# Stepwise substitutions in a nanobody against a truncated hemoglobin

The target was a group II truncated hemoglobin from Hyphomicrobiales.

Target sequence: METARPKRRPSQVRARSRVDASLYDRMGGAVALRRLVRRFHELMETLPEAEAARAVLHVAPADLGPKLYEFLSGWLGGPELYTKRHGAPKLKRRHFLVPIGPAQRDGWLLCFRRAAEETIADPSVVAEMLPQIESLAHYLADHD

Starting nanobody, numbered sequentially rather than by an antibody scheme: EVQLVESGGGLVQAGGSLRLSCVASGITDSSGFTAWYRQPPGNERDWVATINDGNTYYADSVKGRFTVSRDNAKNTLYLQMNSLEPEDTATYYCWDMIRRIWGQGTLVTVSS

Structure prediction before any mutation:
């Protein structure tokens, strides 16, 4: 028999407890996240390894930047900017985050990893963050 | 509703071993819960290990001593902890990174 639930537990809410520093806070908050997203899109435009992903993106980088920033803010434990503007994210339909297909996904992940390594000062934050982003990218690619 | 339940914690002497389990119930899609975290007494929660589709990742402090694994038939995430040290004393949580939910935690106490 399941024990009674005295109050909401961390399992029912994302890890945004006031007493626990989120990945968002530890990476440097909004300023750092904007730098990461900007650098990510620069790499998506220029790296040969990103060619497959670049070929399937139909929206100008300016539109992609705000949506990715808003989603990642909430995903990493910061303000829920995407949810506030667009409602709850339906991850299976968020191809603007990660393109469909292995080659596209791998190029996307390479750009994200390099942007994170270049813009986040604390390597331990990068080490924790990247597997989460990788899991998300694989989940989106596999469930389309 | 989706629930994650950790078990296997307890008191162990330094150098010993424990195996933690995290069972997911109420899930219609078994993908997504793939990480262990721990919260030492009076401290913030720290990432420990992640498994994603067979690939494993570890915090530097536990590399070589801890192994994360998954039994898909039982919808269970495991953490095998070897060569335990007093600094490993913490409440251990599993984390579903897609659904963004935590388990209730299981306490591990390592005594010298």
């Amino acid at each position: 028999m399941e024990t009674a639930r005295p109050k909401r537990r961390p399992s029912q809410v994302r890890a945004r407890s006031r007493v626990d520093a989120s990945l968002y806070d530890r990476m440097g908050g909004a300023v750092a996240l904007r730098r990461l997203v900007r650098r990510f899109h620069e790499l998506m435009e220029t790296l040969p390894e990103a060619e497959a992903a670049r070929a399937v993106l139909h929206v100008a980088p300016a539109d992609l930047g705000p949506k990715l920033y808003e989603f990642l803010s909430g995903w990493l434990g910061g303000p829920e900017l995407y949810t506030k503007r667009h409602g709850a994210p339906k991850l299976k339909r968020r191809h603007f985050l990660v393109p469909i297909g292995p080659a596209q996904r791998d190029g996307w992940l390479l750009c994200f990893r390099r942007a994170a390594e270049e813009t986040i000062a604390d390597p331990s934050v990068v080490a924790e963050m990247l597997p989460q982003i990788e899991s998300l990218a694989h989940y989106l690619a596999d469930h389309d | 509703e989706v629930q994650l339940v950790e078990s296997g914690g307890g008191l162990v002497q330094a150098g010993g071993s424990l195996r933690l389990s995290c069972v997911a119930s109420g899930i219609t899609d078994s993908s997504g819960f793939t990480a262990w975290y721990r919260q030492p007494p009076g401290n913030e929660r720290d990432w420990v290990a992640t498994i994603n589709d067979g690939n494993t990742y570890y915090a530097d402090s536990v590399k070589g001593r801890f192994t994360v694994s998954r039994d898909n038939a039982k919808n269970t995430l495991y953490l095998q902890m070897n060569s335990l040290e007093p600094e490993d004393t913490a409440t251990y949580y599993c984390w579903d990174m897609i659904r963004r939910i935590w388990g209730q935690g299981t306490l591990v106490t390592v005594s010298s």

All structures and binding outcomes described here were predicted by computation, and none was measured in an assay.

## Step 1: R to Q at position 100

In the nanobody's CDR3, R100 lay against target W75 and hydrogen-bonded to its backbone. Replacing it with Q was predicted to be very harmful, and the starting design remained the reference, the best design so far.

No reliable binding geometry emerged. Glutamine is shorter than arginine and uncharged, but without dependable contacts the reason for its cost in this background was unclear.

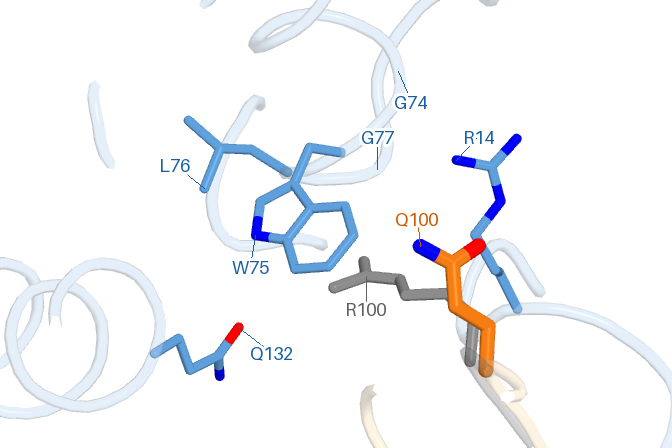
R to Q at position 100, overlaid on the reference pose, with the old side chain gray, the new one orange and target residues, including W75 and Q132, blue. Here and below, any dashes link polar atoms that lie close in one sampled model; the text counts only contacts that most of the models share.

## Step 2: N to E at position 52

N52 in CDR2, which touched target S135 and formed a hydrogen bond with it, was changed to E. The substitution was predicted to be strongly harmful and was discarded.

The variant could not be placed on the target with confidence. A longer, negatively charged side chain may have fitted poorly beside S135 and been repelled by the target's neighboring E134.

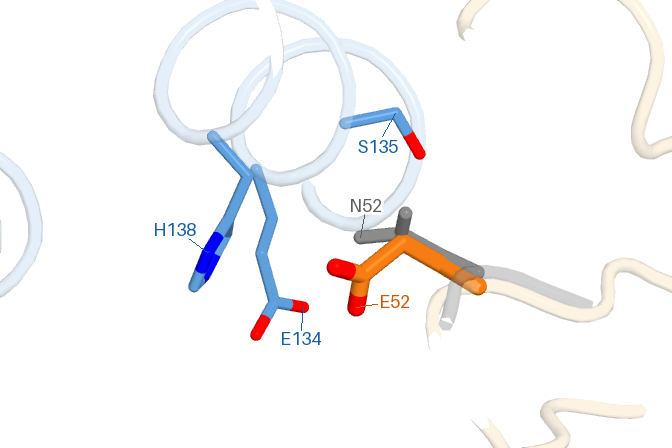
N to E at position 52, overlaid on the reference pose, near target E134, S135 and H138.

## Step 3: M to F at position 97 and I to V at position 101

Within CDR3, M97 became F and I101 became V. M97 had rested on target Q132 and S135, whereas I101 had no persistent contact. Together the substitutions were predicted to be very harmful, and the reference stood.

The modelled complex was too uncertain to yield contacts. A rigid ring might not fit where flexible methionine had, although an indirect effect of V101 could not be excluded.

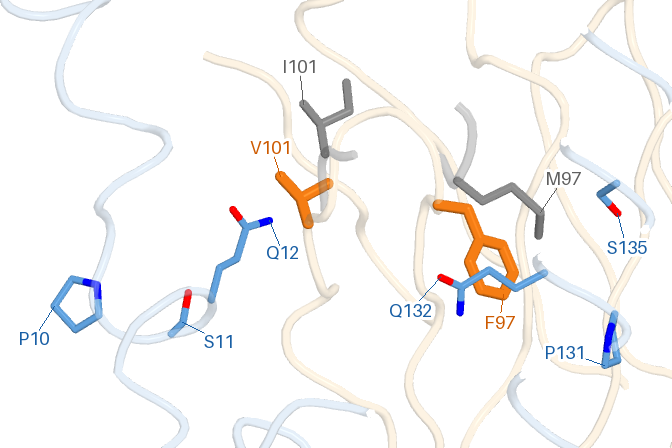
M to F at position 97 and I to V at position 101, with target residues including P131, Q132 and S135.

## Step 4: T to W at position 50 and N to L at position 52

This step replaced T50, which sat against target P131, with W, and N52, the hydrogen-bond partner of target S135, with L. The pair was predicted to be severely harmful and was not kept.

No dependable arrangement was found. Tryptophan could have crowded target P131, and leucine cannot form the side-chain hydrogen bond of asparagine, so either might have been responsible.

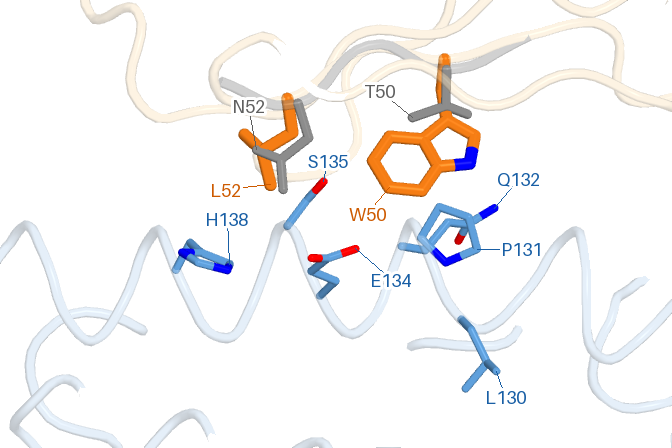
T to W at position 50 and N to L at position 52, overlaid on the reference pose, near target P131, E134 and S135.

## Step 5: S to V at position 31

S31 in CDR1, which only grazed target Y139 and H143, was changed to V. This was predicted to be harmless but of no clear benefit, so the reference was unchanged.

V31 settled against target Y139, and the nanobody shifted. The added nonpolar contact was perhaps too peripheral to matter, or was offset by the movement.

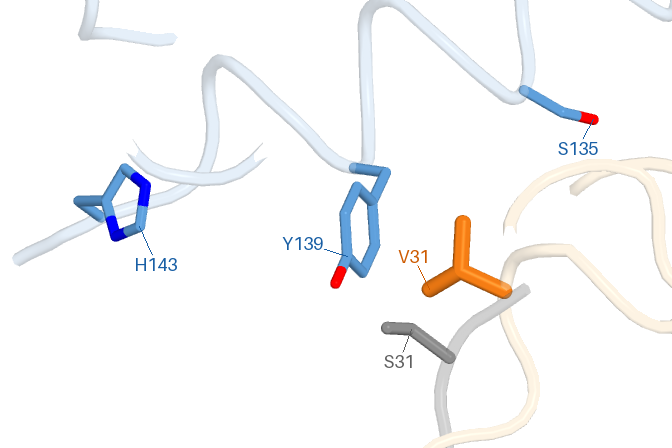
S to V at position 31, with target S135, Y139 and H143.

## Step 6: S to V at position 31, F to Y at position 33 and R to Q at position 100

V31, Y33 and Q100 were introduced together. In the reference, S31 brushed target Y139 and H143, F33 had no stable contact, and R100 engaged target W75. The combination was predicted to be very helpful and became the reference, carrying all three substitutions forward.

The nanobody repositioned, and Y33 lay against target S135 and Y139. Q100 preserved both the packing and the backbone hydrogen bond at target W75, while V31 made no lasting contact. Elsewhere, binder D29 and R99 gained hydrogen bonds to target H143 and Y139, respectively.

Alone, V31 had been neutral and Q100 damaging, which made Y33 a plausible contributor, its hydroxyl perhaps suiting this partly polar surface. It was not tested alone, however, so the gain belonged to the combination. The effect of Q100 evidently depended on the surrounding sequence.

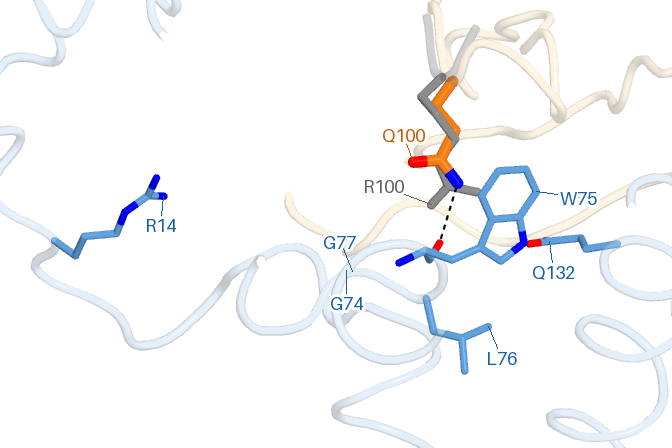
R to Q at position 100, with target residues including G74, W75 and Q132.

## Step 7: D to Y at position 29, Y to H at position 33 and Q to I at position 100

D29, hydrogen-bonded to target H143, became Y. Y33, lying on target S135 and Y139, became H, and Q100, the partner of target W75, became I. The set was predicted to be highly harmful and was dropped.

The variant had no trustworthy placement. Isoleucine offers no side-chain hydrogen bond to the target backbone, histidine presents a smaller ring than tyrosine, and Y29 may have disturbed the link to target H143. Their separate effects were unresolved.

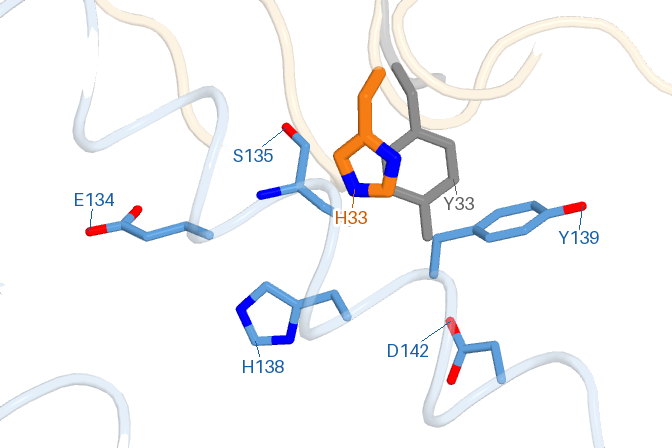
Y to H at position 33, overlaid on the reference pose, near target S135, H138 and Y139.

## Step 8: Y to N at position 33 and I to L at position 98

Binder Y33 and I98, both in contact with target S135 and Y139, were changed to N and L, respectively. A strongly harmful effect was predicted, and neither substitution was retained.

The binding mode became uncertain. Removing an aromatic ring while moving the branch point of a nearby aliphatic side chain may have undone the close fit over this shared patch.

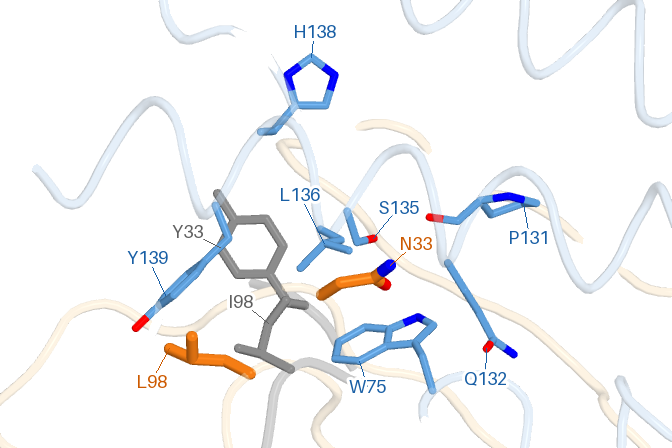
Y to N at position 33 and I to L at position 98, overlaid on the reference pose, near target S135, L136 and Y139.

## Step 9: D to P at position 53

D53 in CDR2, whose negative charge lay close to that of target D142, was replaced with P. The substitution was predicted to be helpful, and this variant became the reference.

P53 rested on target H138. As the nanobody adjusted, Y33 also reached target H138, and binder Y57 packed against target E134. Relief of charge repulsion was a likely reason for the gain, possibly aided by the new packing and a stiffer loop.

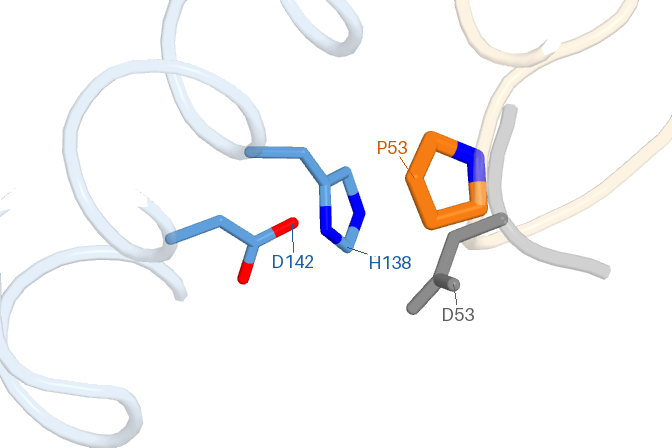
D to P at position 53, with target H138 and D142.

## Step 10: P to Y at position 53 and R to F at position 99

P53, in contact with target H138, became Y, and R99, by now only skimming target Y139, became F. This pairing was predicted to be very harmful, so P53 and R99 stayed.

Y53 still touched target H138, but F99 found no regular partner. The nanobody moved, losing a hydrogen bond that Y33 had made to target D142 and the packing of Y57 against target E134. The bulkier Y53 may have displaced its neighbors, though F99 could also have contributed.

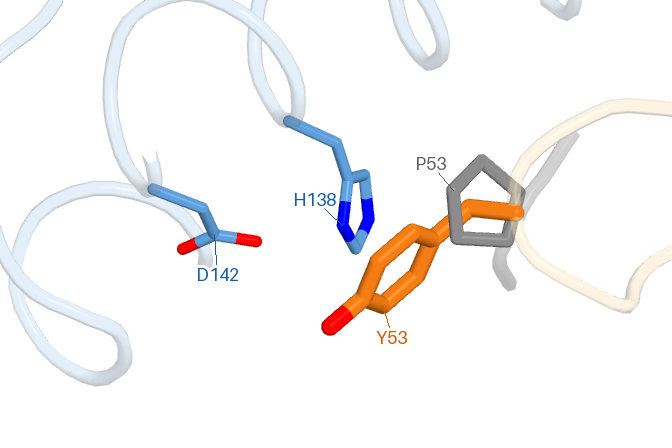
P to Y at position 53, with target H138 and D142.

## Step 11: P to D at position 53 and M to V at position 97

P53, which lay on target H138, was returned to D, while M97, which covered target Q132 and S135, was shortened to V. The result was predicted to be severely harmful and was set aside.

No credible complex was obtained. D53 presumably restored the repulsion with target D142, and valine may have been too short to fill the space left by methionine.

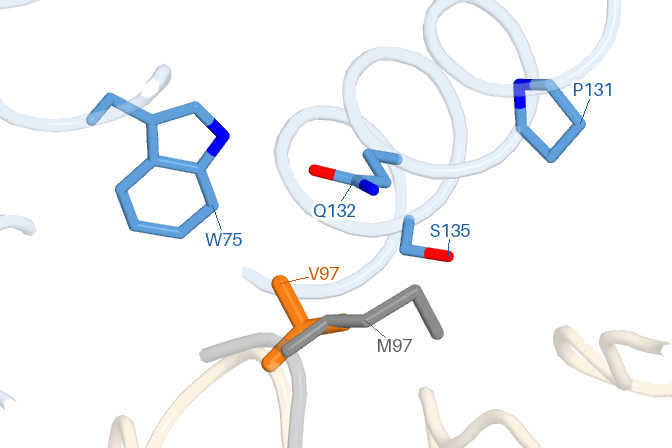
M to V at position 97, overlaid on the reference pose, near target W75, Q132 and S135.

## Step 12: N to G at position 55 and M to I at position 97

N55, a CDR2 residue without a consistent target contact, became G, and M97, against target Q132 and S135, became I. The two were predicted to be helpful together, and both entered the reference.

I97 kept methionine's contacts and added target W75, while G55 remained unengaged. Binder I98 regained contact with target S135, although Y33 lost its hydrogen bond to target D142. Branched isoleucine may have filled this site more snugly, but glycine could also have eased the CDR2 turn, and the two effects were not separated.

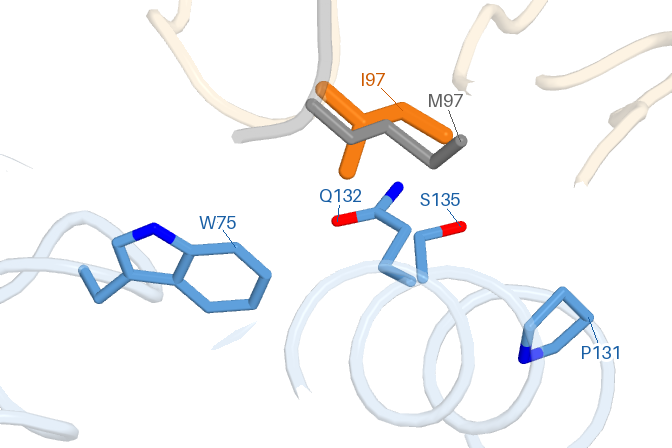
M to I at position 97, with target W75, P131, Q132 and S135.

## Step 13: D to N at position 29

D29, which hydrogen-bonded to target H143, was exchanged for its neutral counterpart N. The change was predicted to be harmless, with no evident gain, and the reference kept D29.

N29 made no sustained contact, and the nanobody shifted. The bond to target H143 therefore appeared dispensable.

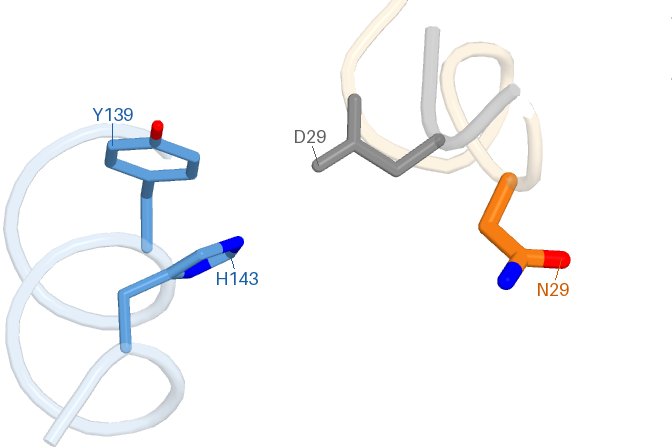
D to N at position 29, with target Y139 and H143.

## Step 14: Y to L at position 33, P to I at position 53 and Y to F at position 57

L33, I53 and F57 were introduced together. Y33 had spanned target S135, H138 and Y139, and P53 had touched target H138. Y57 had lain against target P131 and E134, hydrogen-bonding to the latter. The trio was predicted to be highly harmful, leaving the reference as it was.

The variant's position on the target was unresolved. F57 lacked the hydroxyl for bonding to target E134, while L33 and I53 may have spoiled the fit around target H138.

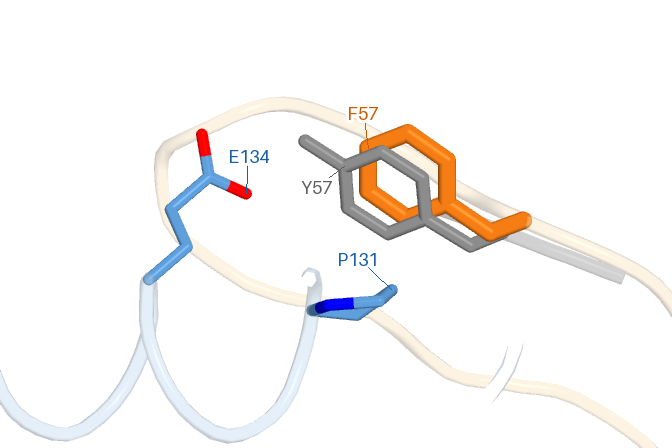
Y to F at position 57, overlaid on the reference pose, near target P131 and E134.

## Step 15: T to K at position 50, G to A at position 54 and I to Y at position 97

T50, against target P131, became K, and G54, in marginal contact with target E134 and H138, became A. I97, nestled among target W75, Q132 and S135, became Y. These substitutions were predicted to be very harmful and were not adopted.

No new contacts could be assigned reliably. All three enlarged the residue, so crowding was a reasonable explanation, though its source could not be located.

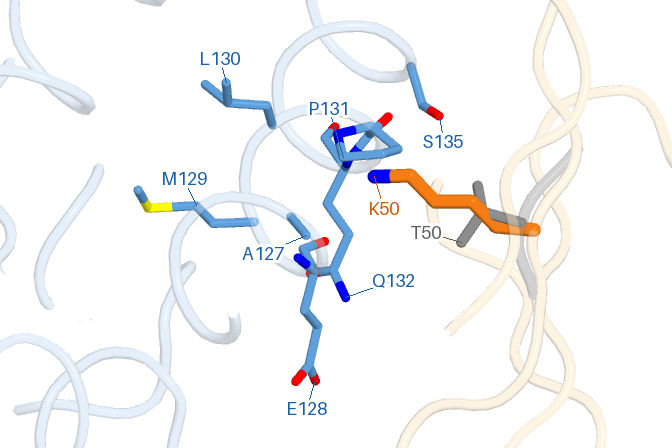
T to K at position 50, overlaid on the reference pose, near target E128, P131 and Q132.

## The final design and what the target favored

The best design came from step 12 and was predicted to bind far better than the starting nanobody, with a confidently modelled interface. It carried V31, Y33, P53, G55, I97 and Q100.

Final sequence: EVQLVESGGGLVQAGGSLRLSCVASGITDSVGYTAWYRQPPGNERDWVATINPGGTYYADSVKGRFTVSRDNAKNTLYLQMNSLEPEDTATYYCWDIIRQIWGQGTLVTVSS

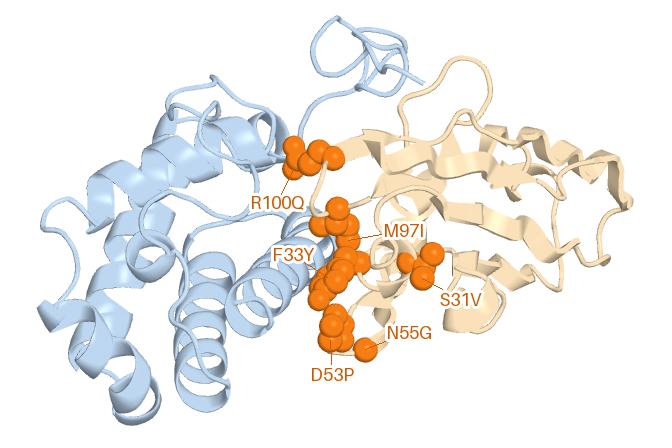
The final complex, with the target pale blue, the nanobody pale orange and side chains that differ from the start as orange spheres.

The predictions favored a binder that fitted closely along the target helix from P131 to Y139 and reached W75. The preferred arrangement had tyrosine at binder position 33 over target S135, H138 and Y139, and compact, uncharged proline at 53 against target H138. Isoleucines at 97 and 98 supplied aliphatic packing, and a hydrogen-bond donor at 100 met the backbone of target W75. Glutamine was favored in that role only when it came with V31 and Y33.

In CDR2, the predictions favored keeping small T50 against target P131, neutral N52 bonded to target E134, S135 and the P131 backbone, and Y57 bonded to target E134. The framework also contributed, although it was never varied: Y37 hydrogen-bonded to target E128 and Q132, W47 covered target A127 and E128, and R45 formed a salt bridge with target D20. Binder positions 29 and 31 each tolerated a modest change.

The predictions disfavored negative charge at binder positions 52 and 53, near target E134 and D142. On the weaker evidence of combined substitutions, they also disfavored large side chains at 50, aromatic rings at 53 or 97, and loss of the tyrosines at 33 and 57.